# Side-chain swaps in a minibinder against a response regulatory domain

The target was a response regulatory domain-containing protein from Sphingobacteriaceae.

Target sequence: MNAQVKVLIADDNELMQTVMKALFSRLLHNPEIVVCANLKDTFSRLQQQSFDFLLLDINMPGGDSDPQSVQEILAIQPQLKICMFTGNDKNLLSHSYLEAGAIAFIQKDHKIPAALEDVLKSAFK

Starting binder: QNPEEEILDKLIELILKYYLPVMKIPKKPPSGGGGKKKKYSEKKLKKLLKILKKFLKKFKKKKQ

Backbone model:
Amino acid sequence: MNAQVKVLIADDNELMQTVMKALFSRLLHNPEIVVCANLKDTFSRLQQQSFDFLLLDINMPGGDSDPQSVQEILAIQPQLKICMFTGNDKNLLSHSYLEAGAIAFIQKDHKIPAALEDVLKSAFK
Amino acid sequence: QNPEEEILDKLIELILKYYLPVMKIPKKPPSGGGGKKKKYSEKKLKKLLKILKKFLKKFKKKKQ
Repeated sequence: MNAQVKVLIADDNELMQTVMKALFSRLLHNPEIVVCANLKDTFSRLQQQSFDFLLLDINMPGGDSDPQSVQEILAIQPQLKICMFTGNDKNLLSHSYLEAGAIAFIQKDHKIPAALEDVLKSAFK
Repeated sequence: QNPEEEILDKLIELILKYYLPVMKIPKKPPSGGGGKKKKYSEKKLKKLLKILKKFLKKFKKKKQ
């Protein structure tokens, strides 16, 4: 596609931020990537700039995201594709986040590169 | 796949393989023995992070 994909990464871990920036840069053509380290800054940035894809960590300092957070984010940007990102067991959590409007769930394990590739292929056919 | 893409992919794989087990350790502070192992892992992780940042910067400059 001719449009640059705009990605927001909401995760407080510097190494994970860097790894995921590298993966998005590897998998997308010249993406615009913004990083927020907490939910408050994530909401603030969403009020100021439109994005195509949000990678949203559940556990962050200052407040965890939850299914209501997904609903509130989509109220700000209804077309945003939201992928949850978690160190927790995704099988216990994924149903409620998907019902709230998230398109996918990536567990933080060694399969992140393949999982992200699959999500992006589905999201940006 | 060009050599720089291969290096980036391998670096990501190594970080995920070695860093993720450390991240999944419970928040309990280790006493004594765990401290030495944790300290070595953190030092190696910081070095890997610096290397990854350098390759990512180079990779983005070559990607048109």

All structures and binding changes described here were predicted by a computational model, and none was measured.

## Contacts along the two helices

The first design applied E5R+L56I to the starting binder, the initial working design. Binder E5 had formed a salt bridge with target R26, while L56 lay against target K21 and A22. The pair was predicted to weaken binding and was dropped. No reliable pose emerged, so the new contacts were unknown. Repulsion between arginines was a plausible cause, though isoleucine also suits a helix less well than leucine.

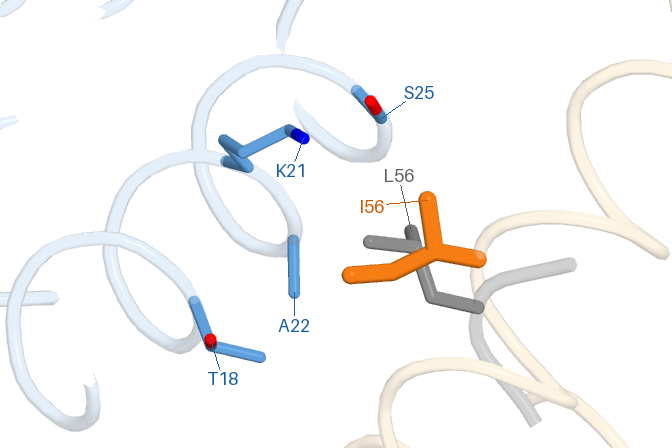
L56I is shown near target T18, K21, A22 and S25, with the old side chain gray, the new one orange and target residues blue. Here and below, any dashes link polar atoms that lie close in one sampled model; the text counts only contacts that most of the models share.

In I12V+F59V, the binder's I12 had touched target A22 and L23, and its F59 had rested on target R26. Predicted binding was about unchanged, and the working design stayed. V12 reached only L23, V59 lost steady contact, and the E5 salt bridge disappeared. Binder L8 newly met target A22, perhaps offsetting those losses.

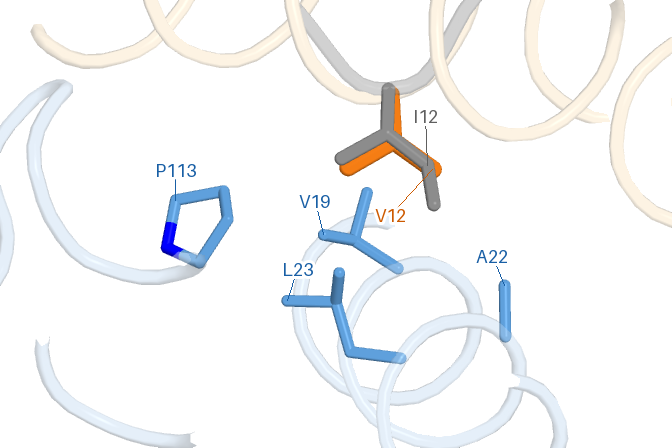
I12V is shown with target V19, A22, L23 and P113.

Next came I15Y+K60E. Binder I15 had nestled against target L15 and V19, whereas K60 only grazed target S25. This design came out behind in the prediction and could not be placed with confidence. Tyrosine may have been too bulky for that hydrophobic spot, but the charge reversal could also have contributed.

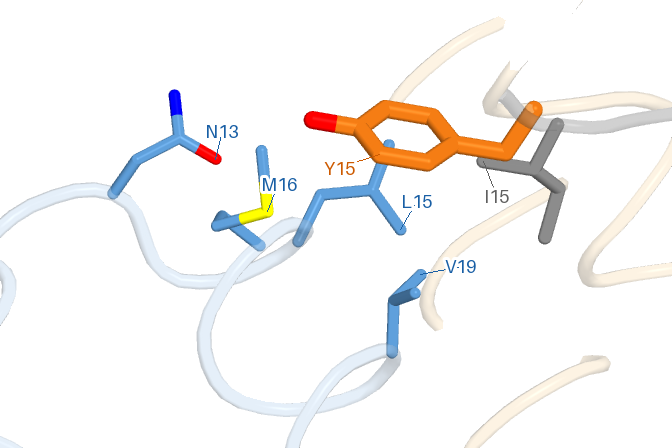
I15Y is shown beside target N13, L15, M16 and V19.

At the binder's tail, K63Q+Q64H replaced a lysine hydrogen-bonded to the backbone of target S25 and L28, and a glutamine with no lasting contact. Expected affinity stayed roughly level, and neither swap was kept. Q63 merely brushed target H29 and N30, and H64 remained free, suggesting that the lysine's hydrogen bonds added little here.

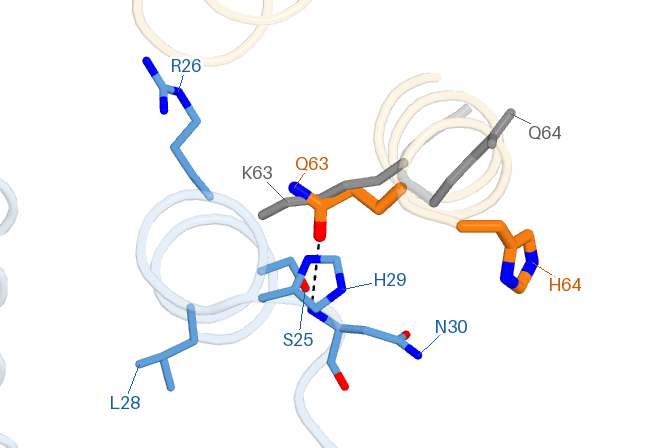
K63Q+Q64H is shown near target S25, R26, L28, H29 and N30.

## The loop after helix 1 and the hydrophobic center

L16W+L20R+L56N exchanged three binder leucines. L16 had contacted target V19, I112 and P113; L20, target K108 and D109; and L56, target K21 and A22. The combination was expected to reduce affinity. With no dependable pose, the cause stayed open: tryptophan might have crowded its site, while arginine and asparagine brought polar groups to places where leucine had packed.

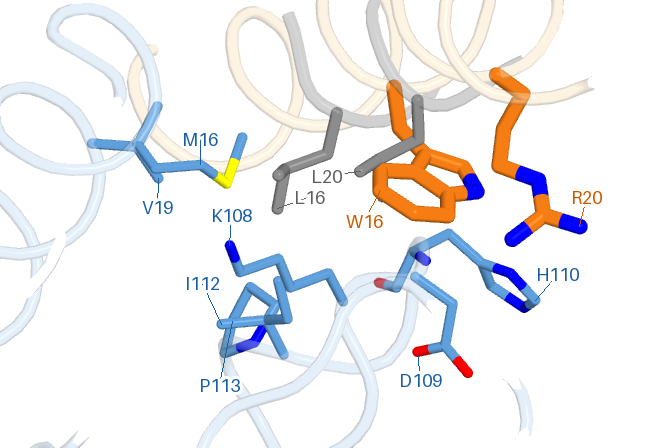
L16W+L20R is shown among target M16, V19, K108, D109, H110, I112 and P113.

L20F+K60M also changed the binder leucine beside target K108 and D109, along with the lysine skimming target S25. It came out far ahead in the prediction and became the working design. F20 kept the leucine's partners and added target M16, while M60 still only skimmed S25. The larger ring probably filled space between the target's helix and loop, burying more nonpolar surface, although neither swap was tested alone.

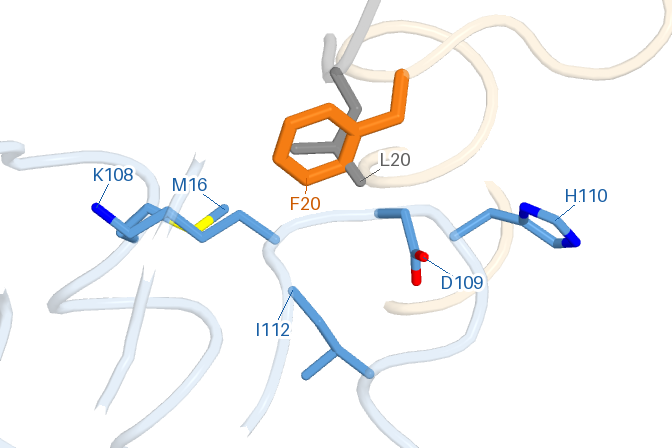
L20F is shown with target M16, K108, D109, H110 and I112.

On that new background came I12Y+L52F. Binder I12 had sat against target A22 and L23, and L52 against target T18, V19 and A22. Binding was predicted to weaken sharply, and no trustworthy pose was found. These central positions may already have been snug against the target helix, leaving too little room for one or both rings.

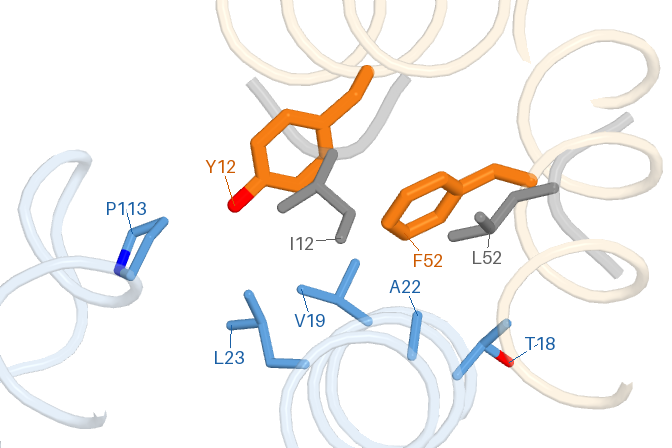
I12Y+L52F is laid onto the earlier design's pose, beside target T18, V19, A22, L23 and P113.

## Around target N13, M16 and S25

E5L+Y19F+K39Q altered the binder's salt bridge to target R26, the noncontacting K39, and Y19, which had hydrogen-bonded to target N13 while leaning on target L15 and M16. The prediction put this design behind. L5 still touched R26, F19 still touched L15 and M16, and Q39 stayed free. Both the salt bridge and the hydrogen bond were gone, however, and either loss could explain the result.

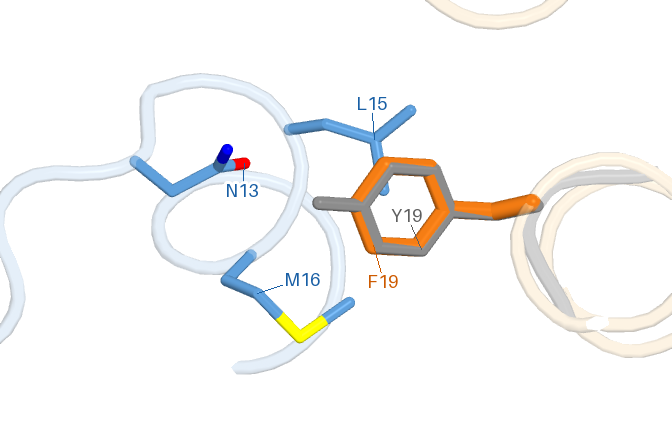
Y19F is shown with target N13, L15 and M16.

Y19F+V22L+K63L changed the same tyrosine, plus binder V22, which had no stable partner, and K63, which bonded to the backbone of target S25. A large reduction in affinity was expected. F19 touched target N13, L15 and M16 without a hydrogen bond, and neither new leucine engaged. Other packing rearranged, with binder L52 losing target T18 and V19 while I15 gained V19. The new packing apparently could not replace the lost interactions.

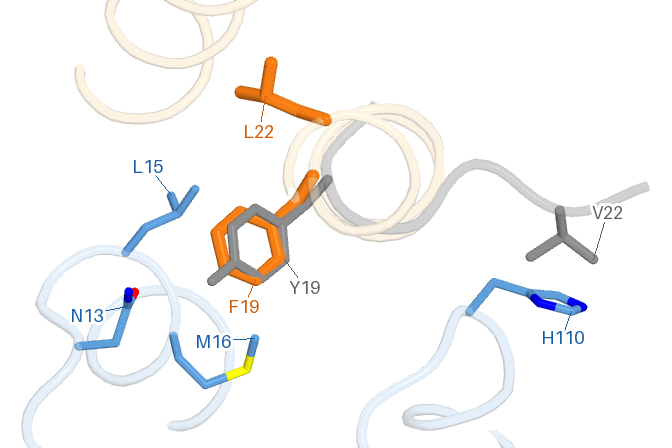
Y19F+V22L is shown near target N13, L15, M16 and H110.

Before L16A+F20Y+L45V, binder L16 had covered target V19, I112 and P113, F20 had met target M16, K108 and D109, and L45 had touched target L15. This design fell far behind in the prediction. The pose shifted: A16 reached only target D109, V45 lost contact, and the E5 salt bridge broke. Y20 did gain a hydrogen bond to target K108, but the packing lost by shortening the leucines probably outweighed it.

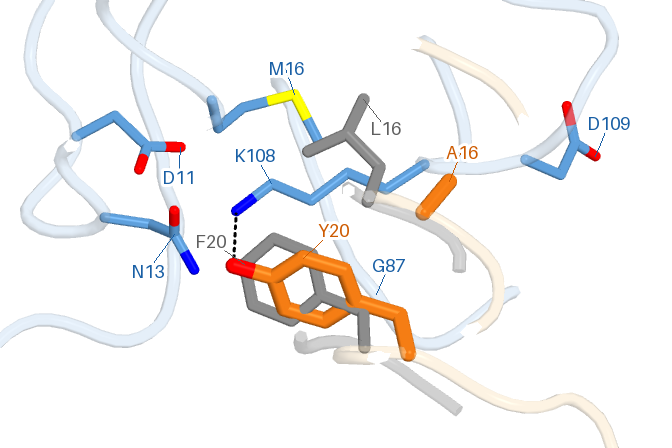
F20Y+L16A is shown near target D11, N13, M16, G87, K108 and D109, with the old binder laid onto the new pose.

K17H+K57L+K63Q replaced three binder lysines, of which only K63 had a steady partner, the backbone of target S25. The swaps were predicted to strengthen binding, and all three joined the working design. Q63 preserved the hydrogen bond and also touched target N30, while H17 and L57 remained unengaged. Since K63Q had brought no gain alongside Q64H, the contacts did not fully explain this. Less positive charge on a lysine-rich binder might have helped.

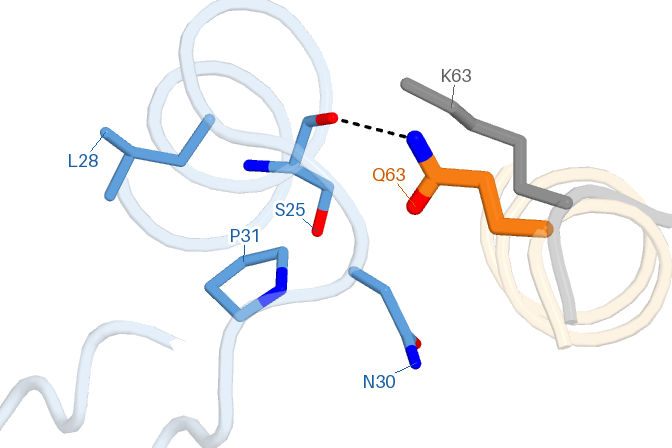
K63Q is shown with target S25, L28, N30 and P31.

From there, L8M+Y19F changed a binder leucine resting on target R26 and the tyrosine bonded to target N13. Predicted binding weakened greatly. The model settled on no convincing pose, so the missing hydroxyl was a suspect, but an effect of the more flexible methionine could not be excluded.

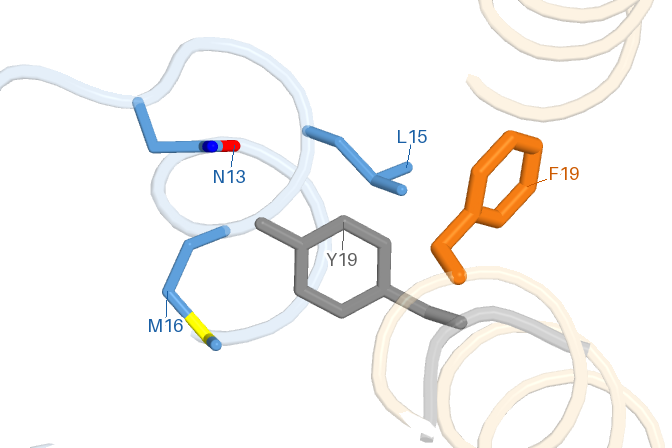
Y19F is shown beside target N13, L15 and M16.

Y19F+K38N+K39Q combined the swap facing target N13 with changes to two binder lysines that lacked steady contacts. It was expected to reduce affinity substantially. F19 retained only target L15, binder F20 lost its contact with target I112, and N38 and Q39 found no partner. The tyrosine's hydrogen bond may therefore have helped position both its own ring and the adjoining loop.

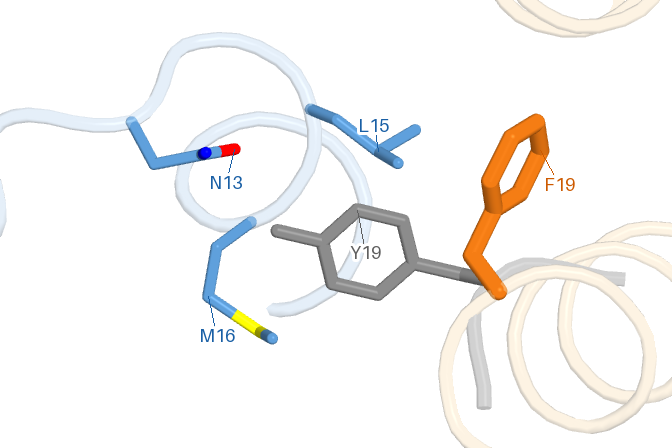
Target N13, L15 and M16 are drawn around the Y19F swap.

In I7R+Y19F+P29I, only binder Y19 had engaged the target, at N13, L15 and M16. The prediction placed the design far behind. F19 again held only L15, R7 and I29 stayed unengaged, and binder L49 gained target E14. Every design containing Y19F had lost ground, pointing to the hydroxyl, though the swap was never isolated and replacing a loop proline could have affected the fold.

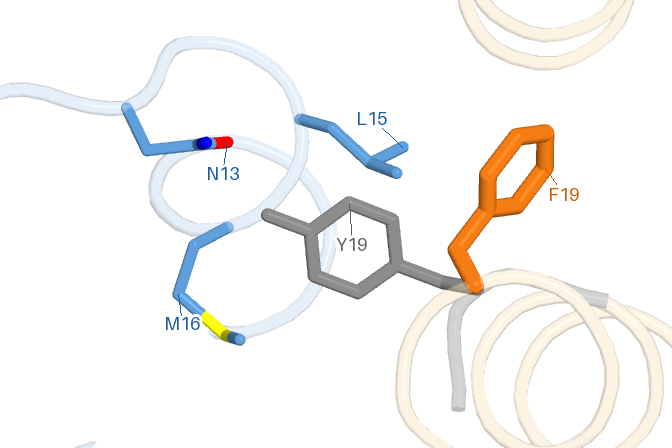
The Y19F swap is shown near target N13, L15 and M16.

## The charged edges at target R26 and E14

E5K+I15N+L52Y changed the binder glutamate paired with target R26, the isoleucine on target L15, and the leucine over target T18, V19 and A22. It was predicted to weaken binding severely, and its placement was uncertain. Each swap had a possible cost: lysine faced a like charge, asparagine put a polar group against leucine, and tyrosine added bulk at the center.

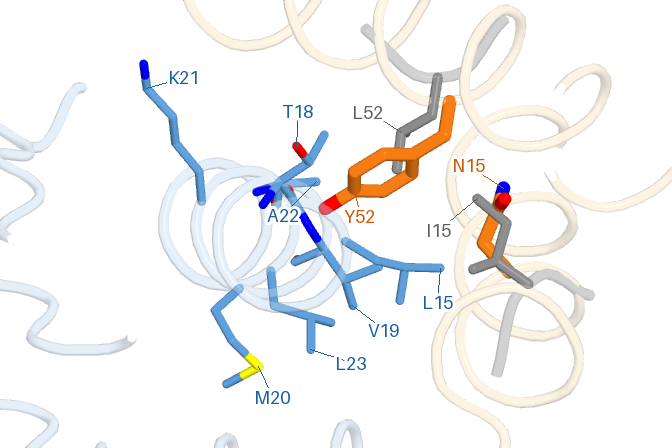
L52Y+I15N is laid onto the earlier design's pose, near target L15, T18, V19, M20, K21, A22 and L23.

E5D+Y40K+Q63K involved that same glutamate, the binder's noncontacting Y40, and Q63, which had met target S25 and N30. Expected affinity dropped steeply. D5 touched target R26 without a salt bridge, and neither lysine made lasting contact. The pose moved, taking binder L45 off target L15, and L49 and L52 off target T18, as other contacts formed. Aspartate kept the charge but may have lacked the reach; the added lysines could also have mattered.

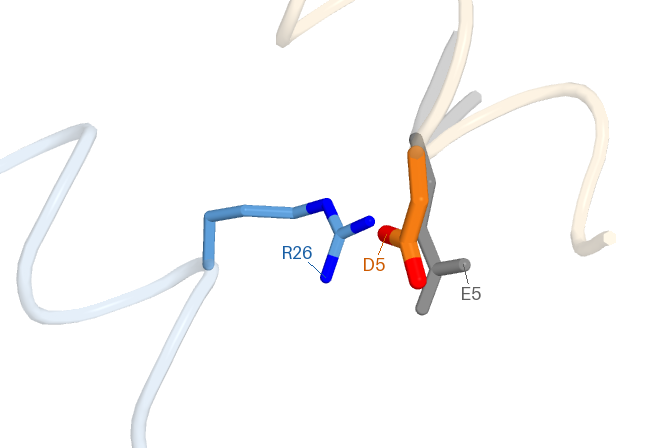
E5D is shown with target R26.

With E5N+E42A+F59V, the binder residues replaced were the salt-bridge partner of target R26, a glutamate without steady contact, and a phenylalanine now lying on target S25. The design came out well behind in the prediction. N5 touched R26 but had no charge to pair with it, and A42 and V59 held no contacts. F59V and a broken E5 salt bridge had been tolerated earlier, so their cost, if any, probably depended on the surrounding sequence.

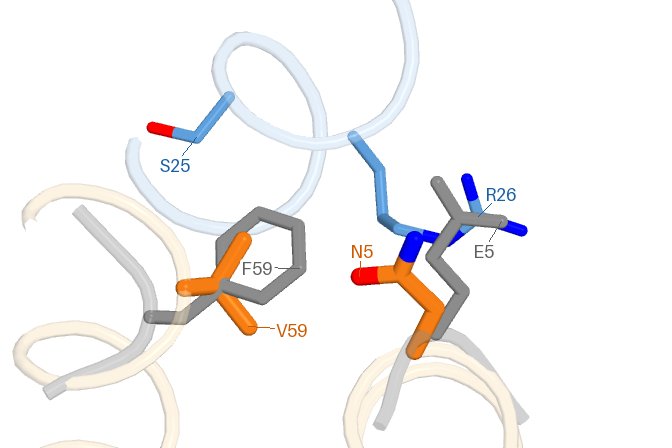
E5N+F59V is shown beside target S25 and R26.

L8M+K53H replaced the binder leucine against target R26 and the lysine salt-bridged to target E14. The pair was expected to reduce affinity greatly. M8 moved to target A22, and H53 touched target E14, L15 and T18, trading the salt bridge for a hydrogen bond to T18. Binder H17 and L56 gained contacts, but L45, L49 and L52 lost some. The new interactions seemed a poor exchange for the charge pair and the original leucine packing.

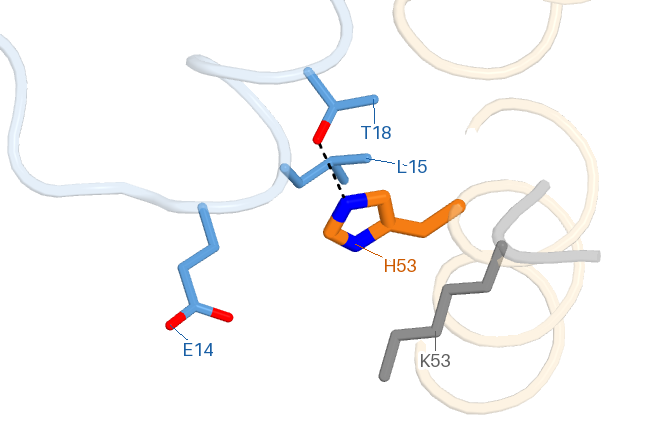
K53H is shown near target E14, L15 and T18, with the old binder laid onto the new pose.

## The whole interface

The best design overall carried K17H+L20F+K57L+K60M+K63Q. It came out far ahead of the start in the prediction, with a confidently modelled interface.

Final binder: QNPEEEILDKLIELILHYYFPVMKIPKKPPSGGGGKKKKYSEKKLKKLLKILKKFLLKFMKKQQ

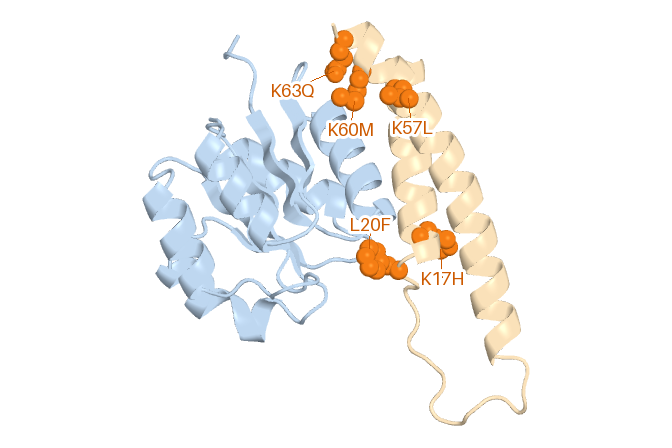
The final complex is shown with the target pale blue, the binder pale orange and the side chains that differ from the start as orange spheres.

The predictions favored a center of medium-sized aliphatic side chains. Binder I12, I15, L16, L45, L49, L52 and L56 covered the target helix around L15, T18, V19, A22 and L23, with binder L16 also reaching target I112 and P113. Beside that center, they favored tyrosine at binder position 19, hydrogen-bonded to target N13, and phenylalanine at 20, spanning target M16, K108, D109 and I112. At the edges, the preferred design paired binder E5 and D9 with target R26, and binder K53 with target E14. Its L8 and F59 rested on target R26 and S25 respectively, and its neutral Q63 bonded to the S25 backbone.

Designs fell behind in the prediction when they put aromatic or polar residues in the aliphatic center, shortened binder L16 and L45 together, removed the Y19 hydroxyl, or replaced E5 or K53. Because the swaps always came in groups, these patterns remained inferences. Taken together, they favored snug hydrophobic packing, aromatic bulk at positions 19 and 20, and complementary charges on side chains long enough to reach their partners.